Changing a nanobody against RecX

The target is the regulatory protein RecX from Thiocystis.

Target sequence: MARKLAARGFVEEDIHAVLDHLVAEGFVDEARLAEHYVAERMGKGFGPLRIRGELREKGLEDDLIERSLEPLRDEWPACLADTCDRRFGAEPPVDRAEYGRRARFLEQRGFPTDSIRRVLRWPD

Starting nanobody, numbered sequentially along the chain: DVQLQASGGGSVQAGGSLRLSCVASQNISTFLSVGWYRQVPGSQRERVALIRNRRILYAGSVEGRFTISRDNAKNSIYLQMNNLKPEDSAVYYCRALFGLLYWGQGTQVTVSS

Backbone model:
């Protein structure tokens, strides 16, 4: 009897040591969590302005948010184009009204206006 | 964690060619994007080429001379560099996006006049 209870006690103490290690490791990686969040939302077709707002709502500081977005700066033009093509197809807009609908959709997705104008290439 | 092993760098005369290879530790078909970047001392890494889904993007300075490709069966990403110029001299890094960003170690490319 006593030996079985002591063995359980040792297992619980081992579990506490493992939990302490996990807390220390997980506790340090708020930046890694933010980077993962950005990549996942980007993969779902959301732009940097929207993702920035979502991370602010989760309580992340602006400095950390910007550090999580910056390494992906080269991905956004392709992400924007893919998001647009998925919704509207690969054909260019046929008129200004259709351009406007696409631009509003991409703005709601959180893409900056300059990026939208550059990728959609509507001559103005 | 994803590990990326880049190779194929070296010295070459201007106008020459090199092919860089990057082998990933897991199935690259699941990566959101793969690409090649380069860096000269004192500058930031710059995108050379990127594959995201079906789209390929090149830096303007290399378009028409460089070709990025991938071979999912070999978990490999390639950069074919033709008509090399001295300004292409840099350390080249492969990069993958899979939940997080992962970088390979650099491989030096040196182009002599």
């Amino acid at each position: 009897m006593a030996r079985k209870l002591a063995a359980r006690g040792f297992v619980e103490e081992d579990i506490h040591a493992v939990l302490d290690h996990l807390v220390a490791e997980g506790f340090v990686d708020e930046a890694r969590l933010a980077e993962h969040y950005v990549a996942e939302r980007m993969g779902k077709g959301f732009g940097p302005l929207r993702i920035r707002g979502e991370l602010r709502e989760k309580g992340l500081e602006d400095d950390l948010i910007e550090r999580s977005l910056e390494p992906l700066r080269d991905e956004w033009p392709a992400c924007l184009a893919d998001t647009c093509d998925r919704r509207f197809g690969a054909e260019p807009p046929v008129d200004r009204a259709e351009y406007g609908r696409r631009a509003r959709f991409l703005e709601q997705r959180g893409f900056p206006t300059d990026s939208i104008r550059r990728v959609l290439r509507w001559p103005d | 964690d994803v590990q990326l092993q880049a190779s194929g760098g070296g010295s070459v005369q201007a106008g020459g060619s090199l092919r860089l290879s990057c082998v990933a530790s897991q199935n690259i078909s699941t990566f959101l994007s793969v690409g090649w970047y380069r860096q000269v001392p004192g500058s930031q890494r710059e995108r050379v080429a990127l594959i995201r889904n079906r789209r390929i993007l090149y830096a303007g300075s290399v378009e028409g001379r460089f070709t990025i490709s991938r071979d999912n069966a070999k978990n490999s990403i390639y950069l074919q560099m033709n008509n090399l110029k001295p300004e292409d001299s840099a350390v080249y890094y492969c990069r993958a996006l899979f939940g997080l960003l992962y970088w390979g170690q650099g491989t030096q490319v040196t182009v002599s006049s």

Every verdict on binding here, like every structure, comes from computation rather than experiment.

1. Q: In the starting design, our first template, CDR2 residue N53 hydrogen-bonds to target D82. What does the longer amide of N53Q do?

A: The mutant ranks about the same, so the template stays. Q53 only grazes target D82 and R86, which suggests that the original hydrogen bond contributes little.

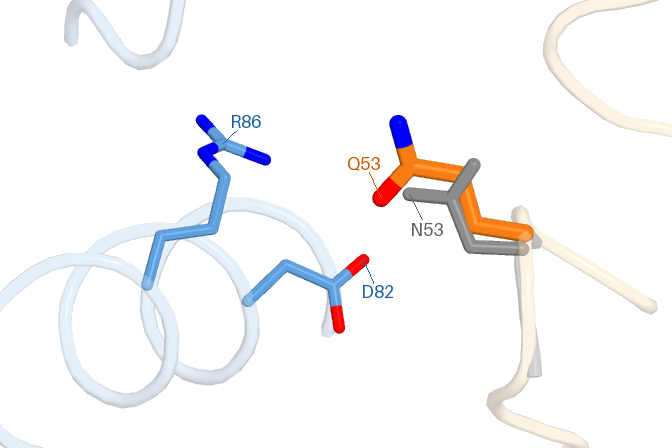
N53Q beside target D82 and R86, with the old side chain gray, the new one orange and target residues blue. These views use one predicted model apiece and draw its polar contacts as dashes; the description keeps to bonds found in a majority of the models.

2. Q: Binder L57 in CDR2 brushes target D74 and A78, while L101 in CDR3 rests against target P71 and L72. How do L57F and L101N fare together?

A: They rank far worse and are dropped. The nanobody can no longer be placed reliably on RecX. Polar asparagine may suit the proline and leucine patch poorly, or phenylalanine may be too bulky; the pair does not separate these effects.

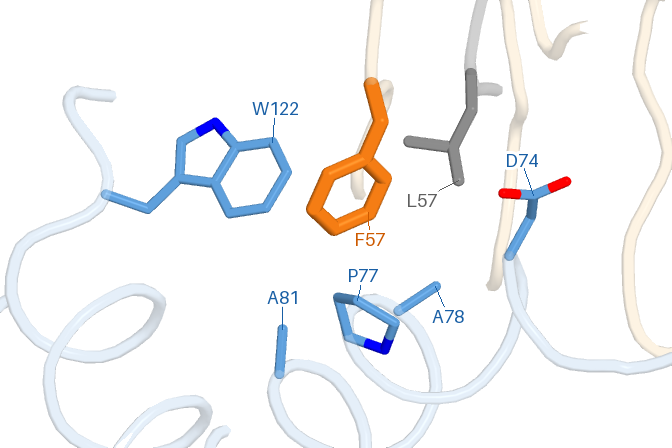
L57F with target D74, P77, A78, A81 and W122.

3. Q: The hydroxyl-bearing S33 in CDR1 forms a hydrogen bond with target E75. What follows from S33D?

A: This change is expected to hurt badly, and serine stays. No dependable binding arrangement emerges, probably because a hydrogen-bond donor has given way to a negative charge beside the negative glutamate.

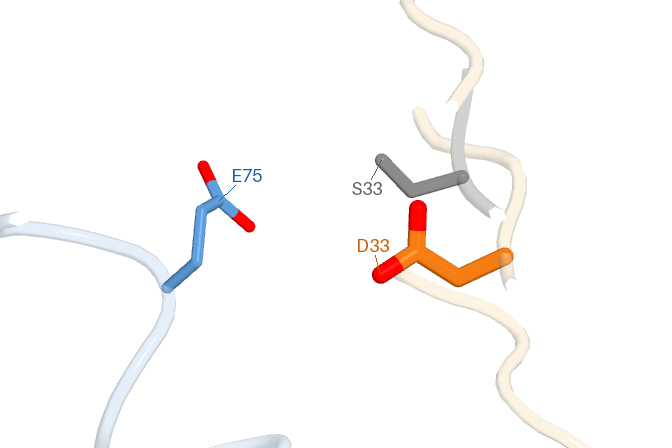
S33D next to target E75.

4. Q: In CDR3, R95 forms a salt bridge with target E75 and a hydrogen bond to the backbone of target P71, and binder L97 lies against target L72. What about R95Q with L97I?

A: The pair ranks far worse and is set aside. The modelled complex is too uncertain to show contacts. Glutamine cannot supply arginine's charge, a plausible cause, though isoleucine's different branching may also matter.

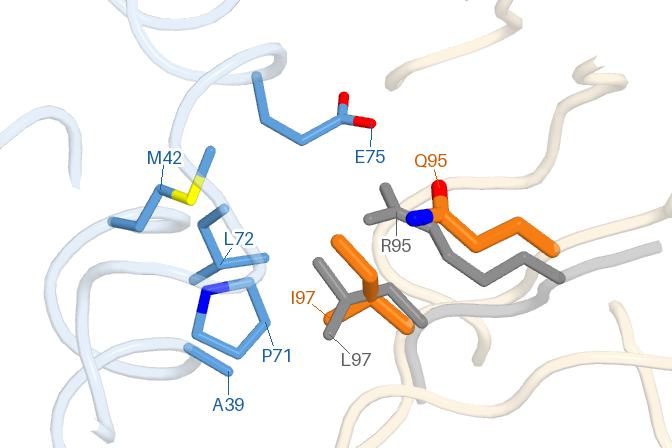
R95Q and L97I among target A39, M42, P71, L72 and E75.

5. Q: R55 in CDR2 lies along target A78, A81 and D82, hydrogen-bonds to the A81 backbone and makes salt bridges with target D82 and D85. How does R55Q compare?

A: It ranks far better and becomes the template. Q55 keeps the packing but gives up the hydrogen bond and salt bridges, while binder R52 gains packing against target D82. The contacts do not fully explain so large a gain. Perhaps a shorter, neutral residue eases crowding and repulsion in this arginine-rich loop.

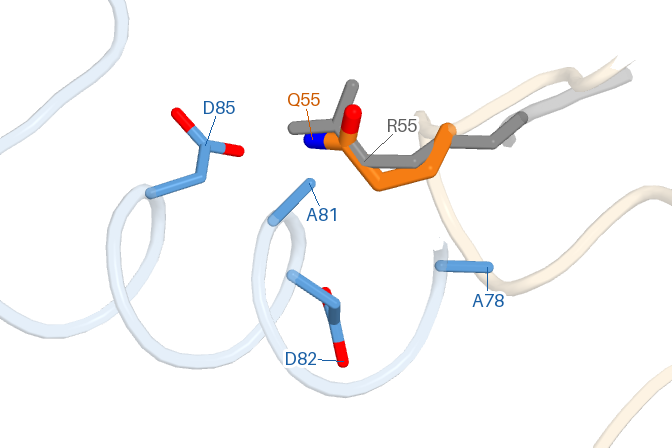
R55Q alongside target A78, A81, D82 and D85.

6. Q: Binder R95 still engages target E75 and the P71 backbone. What happens with R95F alone?

A: A large drop in rank follows, so arginine is retained. The prediction settles on no trustworthy placement. An aromatic ring can make neither the salt bridge nor the hydrogen bond, suggesting that these polar links anchor CDR3.

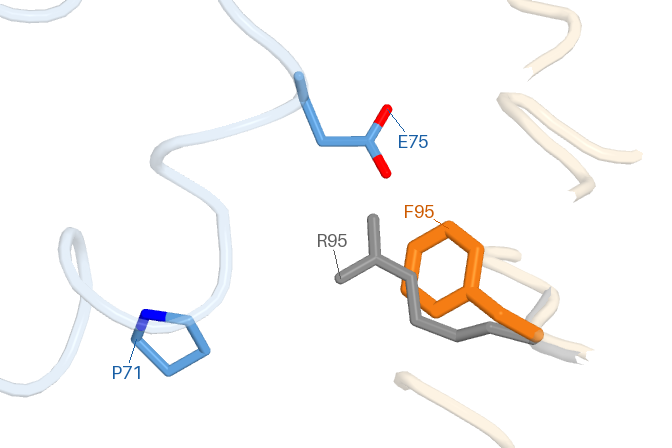
R95F, laid onto the earlier design's pose, near target P71 and E75.

7. Q: R54 in CDR2 pairs its charge with target D85. What is the effect of R54G?

A: The mutant ranks far worse, and the template is unchanged. Its position on RecX becomes uncertain. Glycine removes the salt bridge and may also loosen the loop. Unlike its neighbor at binder position 55, this arginine appears valuable.

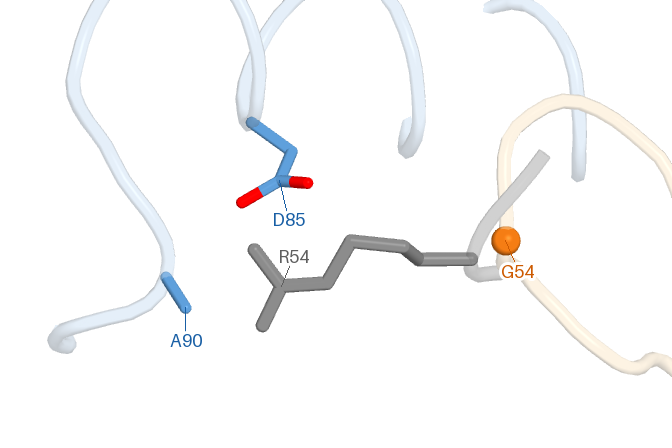
R54G, laid onto the earlier design's pose, with target D85 and A90.

8. Q: In CDR3, L97 sits against target L72 and E75, while L100 only skims target R3, R32, E35 and H36. How do L97W and L100W turn out?

A: Together they are expected to hurt greatly, and neither is kept. No convincing complex is predicted. The large indole rings may not fit against the target helices, although either could be responsible.

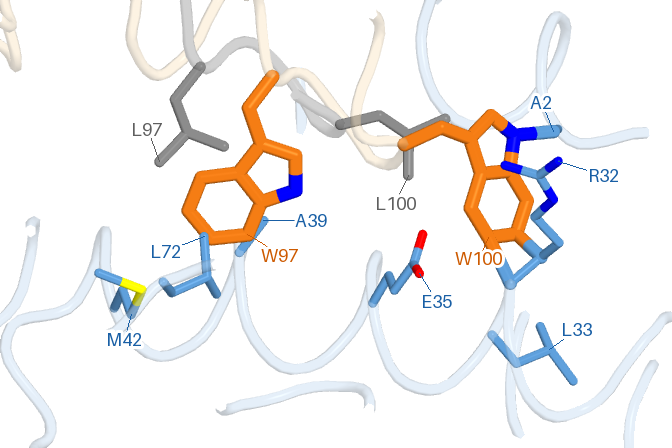
L97W and L100W with target residues including R32, E35, A39, M42 and L72.

9. Q: What does L97F do by itself, replacing the binder leucine that meets target L72 and E75?

A: It ranks far worse, leaving leucine in place. Again the binding geometry is unresolved. Since phenylalanine is also hydrophobic, size or shape is the likely problem at this position.

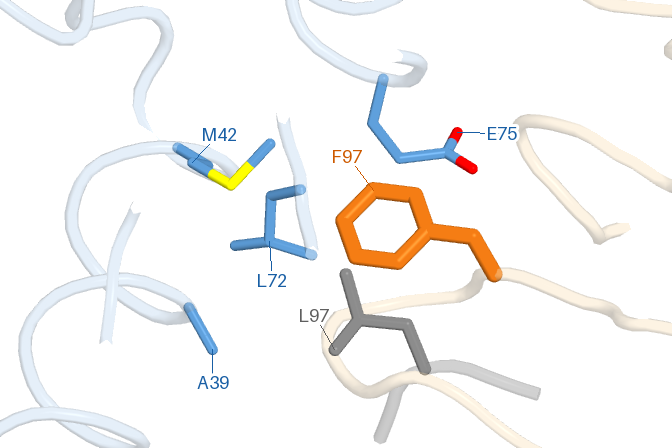
L97F amid target A39, M42, L72 and E75.

10. Q: L32 in CDR1 nestles against target M42 and G43. Where does L32F rank?

A: Far worse than the template, which stands. F32 still reaches the target, now at A39 and G43. That modest shift hardly accounts for the loss, though a rigid ring may sit awkwardly so near the helix backbone.

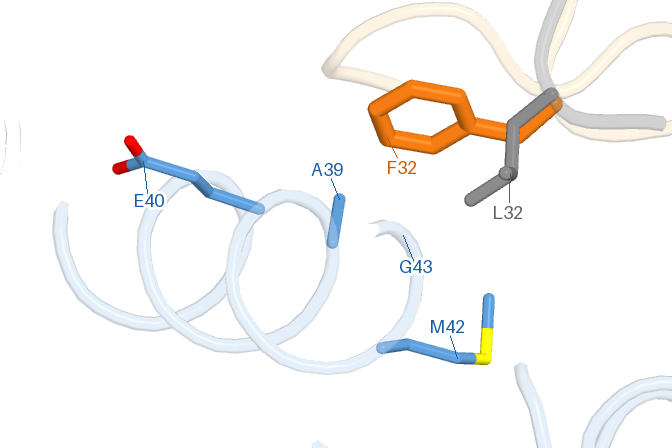
L32F facing target A39, E40, M42 and G43.

11. Q: Binder N53 contacts and hydrogen-bonds to target D82, and G99 in CDR3 lies at the fringe of target E35, H36 and A39. What comes of N53R plus G99R?

A: This mutant ranks better, and both changes enter the template. R53 forms salt bridges with target D82 and D85 and lies against target R86 despite their like charges. R99 meets target H36, while binder L32 loses its packing with target M42 and binder R52 is no longer close to target R86. The new charge pairing is a plausible source of the gain, but neither change is tested alone.

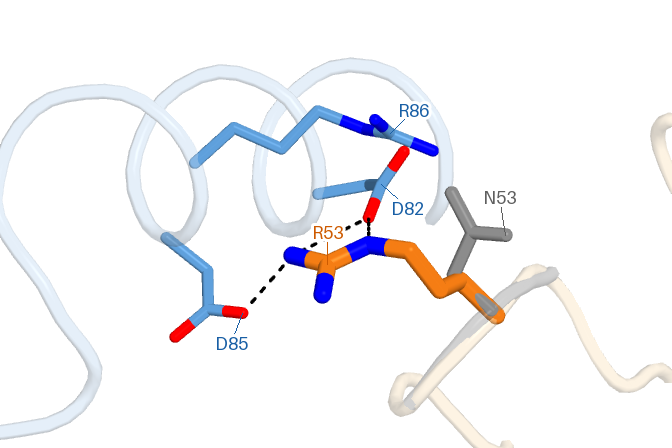
N53R with target D82, D85 and R86.

12. Q: Binder R95 links to target E75 and the P71 backbone, and binder L101 covers target P71 and L72. How does R95T with L101Y perform?

A: The combination is expected to hurt severely and is discarded. It yields no reliable interface. Threonine is short and uncharged, so losing arginine's links could be enough, and tyrosine's own effect remains unknown.

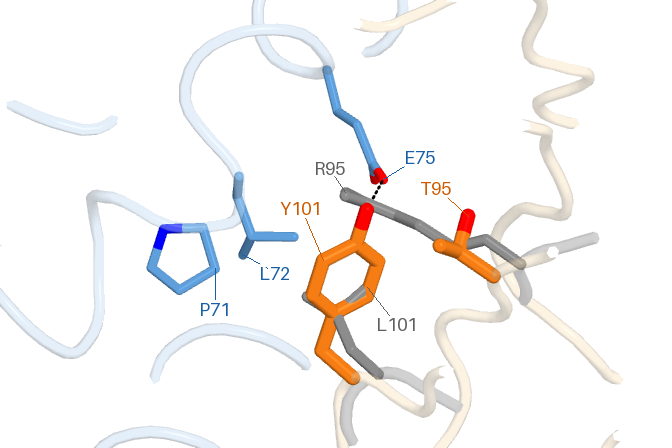
R95T and L101Y near target P71, L72 and E75.

13. Q: Binder R54 has a salt bridge to target D85, and binder R99 leans on target H36. What results from R54G with R99D?

A: The mutant ranks far worse, so both arginines stay. D99 still touches target H36 and adds a backbone hydrogen bond, but G54 makes no lasting contact. Binder R53 also loses its salt bridge to target D85, which instead hydrogen-bonds to binder Q55. Lost charge pairing there would fit the earlier R54G result, though R99D may contribute.

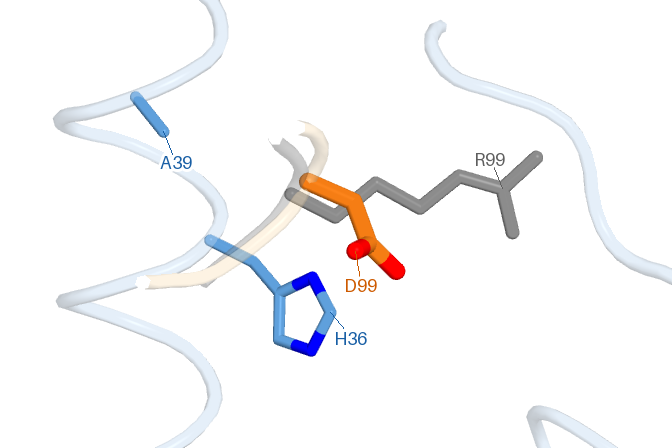
R99D beside target H36 and A39.

14. Q: Binder L32 now rests on target A39 and G43, while binder R53 bridges to target D82 and D85. What do L32D and R53L bring?

A: They rank worse and are not adopted. D32 has no stable partner, and L53 simply lies against target D82. Binder R52 gains a salt bridge with target E75 but loses its hold on target D82 and the M42 backbone, and binder Q55 gains a hydrogen bond to target D85. Weaker pairing with the acidic helix and lost CDR1 packing may both count.

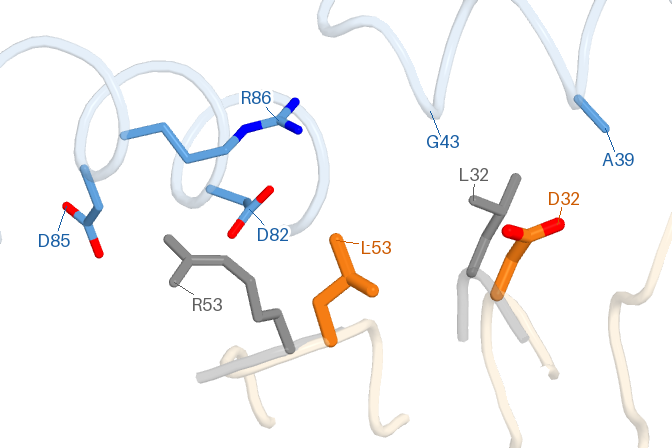
L32D and R53L with target A39, G43, D82, D85 and R86.

15. Q: With binder R95 tied to target E75 and P71, and binder L101 set against target P71 and L72, how do R95G and L101V fare?

A: They rank far worse, and the template holds. No credible docked arrangement appears. Valine may reach the hydrophobic patch less well, but every mutant tried without R95 has lost its placement, which points to the arginine.

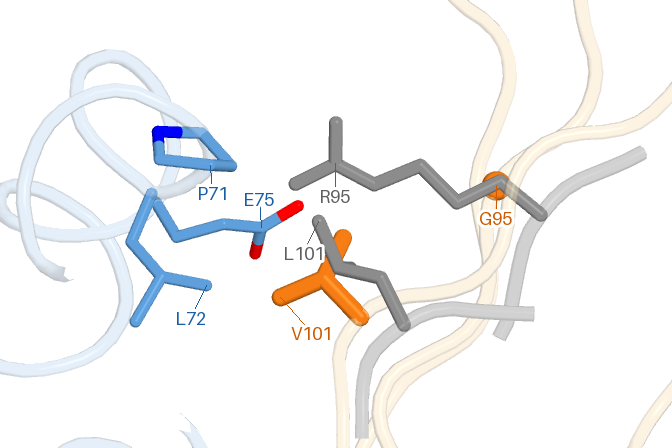
R95G and L101V by target P71, L72 and E75.

16. Q: F98 in CDR3 has only glancing contact with target A39. What does F98K do?

A: The ranking is essentially unchanged, and phenylalanine stays. K98 is just as marginal a neighbor of target A39. Such different side chains are probably interchangeable because neither does much at the interface.

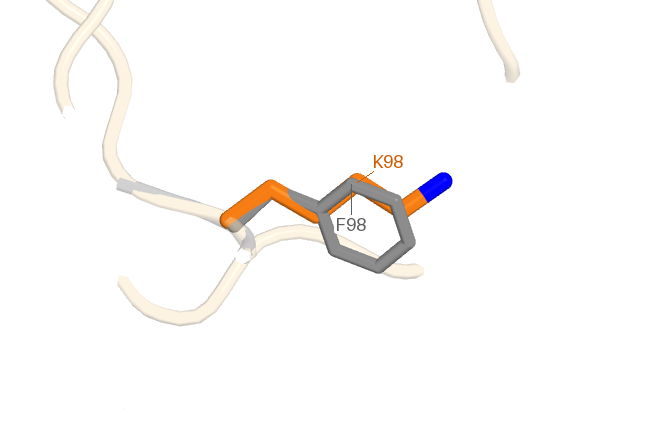
F98K, with no target residue close enough to be drawn.

17. Q: Binder S33 hydrogen-bonds to target E75, and binder L97 abuts target L72. What is the verdict on S33Y with L97I?

A: These changes are expected to hurt a great deal and are left out. The prediction cannot seat the nanobody with any certainty. Tyrosine may overfill serine's space, but isoleucine, never tried alone, could share the blame.

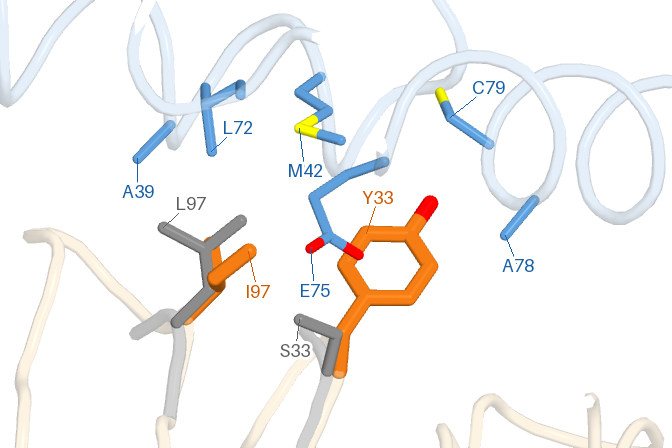
S33Y and L97I with target residues including M42, L72, E75, A78 and C79.

18. Q: Binder L32 contacts target A39 and G43, and binder L100 lies against target E35 and H36. How does L32T with L100R rank?

A: It ranks better, and both changes are carried forward. T32 only brushes target A39 and G43, R100 rests against target E35, and binder R52 gains a hydrogen bond to the backbone of target G43. The smaller threonine may give R52 room, and arginine may suit the nearby glutamate, although no salt bridge is modelled there. Neither change can be credited separately.

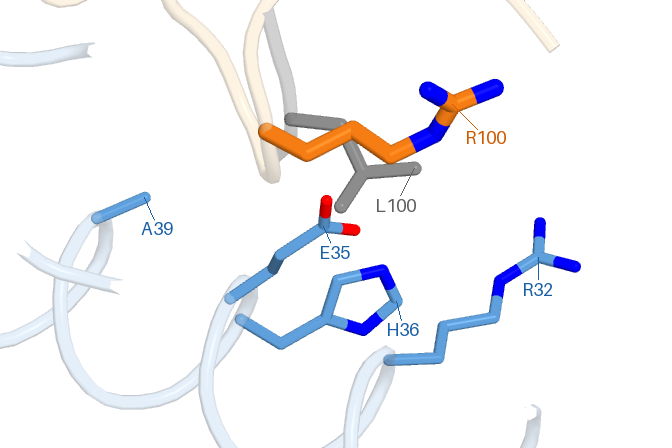
L100R near target R32, E35, H36 and A39.

The best design is this last template, which carries L32T, N53R, R55Q, G99R and L100R. It ranks far better than the start, and its interface is predicted with confidence.

Final sequence: DVQLQASGGGSVQAGGSLRLSCVASQNISTFTSVGWYRQVPGSQRERVALIRRRQILYAGSVEGRFTISRDNAKNSIYLQMNNLKPEDSAVYYCRALFRRLYWGQGTQVTVSS

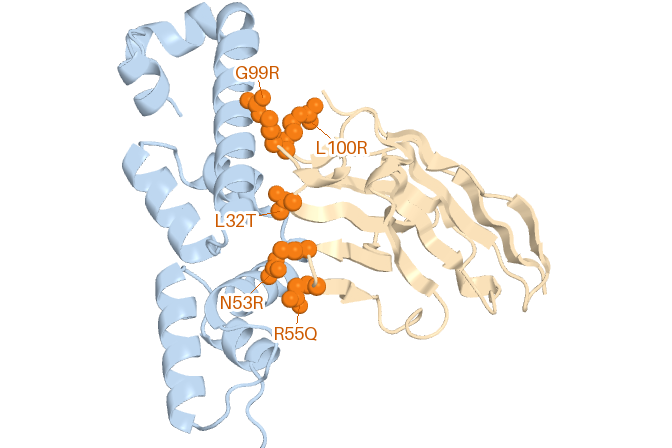
The whole final complex, with the target pale blue, the binder pale orange and side chains that differ from the start as orange spheres.

The predictions favor a binder that meets RecX's acidic helices with well-placed arginines. Binder R95 pairs with target E75 and bonds to the P71 backbone. In CDR2, R52, R53 and R54 engage the patch formed by target D82 and D85, with R52 also bonding to the target backbone at M42 and G43. Placement seems to matter more than total charge, since neutral glutamine is strongly preferred to arginine at binder position 55.

Around these anchors, the favored design keeps small, polar S33 facing target E75, and framework Y37 and R47, both untested, on target D74. Leucines at binder positions 97 and 101 cover the hydrophobic patch around target P71 and L72. Binder T32, R53, R99 and R100 are expected to help in the pairs tested, while position 98 accepts either phenylalanine or lysine.

On the binder, the predictions argue against replacing R95, putting glycine at 54, placing an acid at 33, or introducing aromatic bulk at 32 or 97.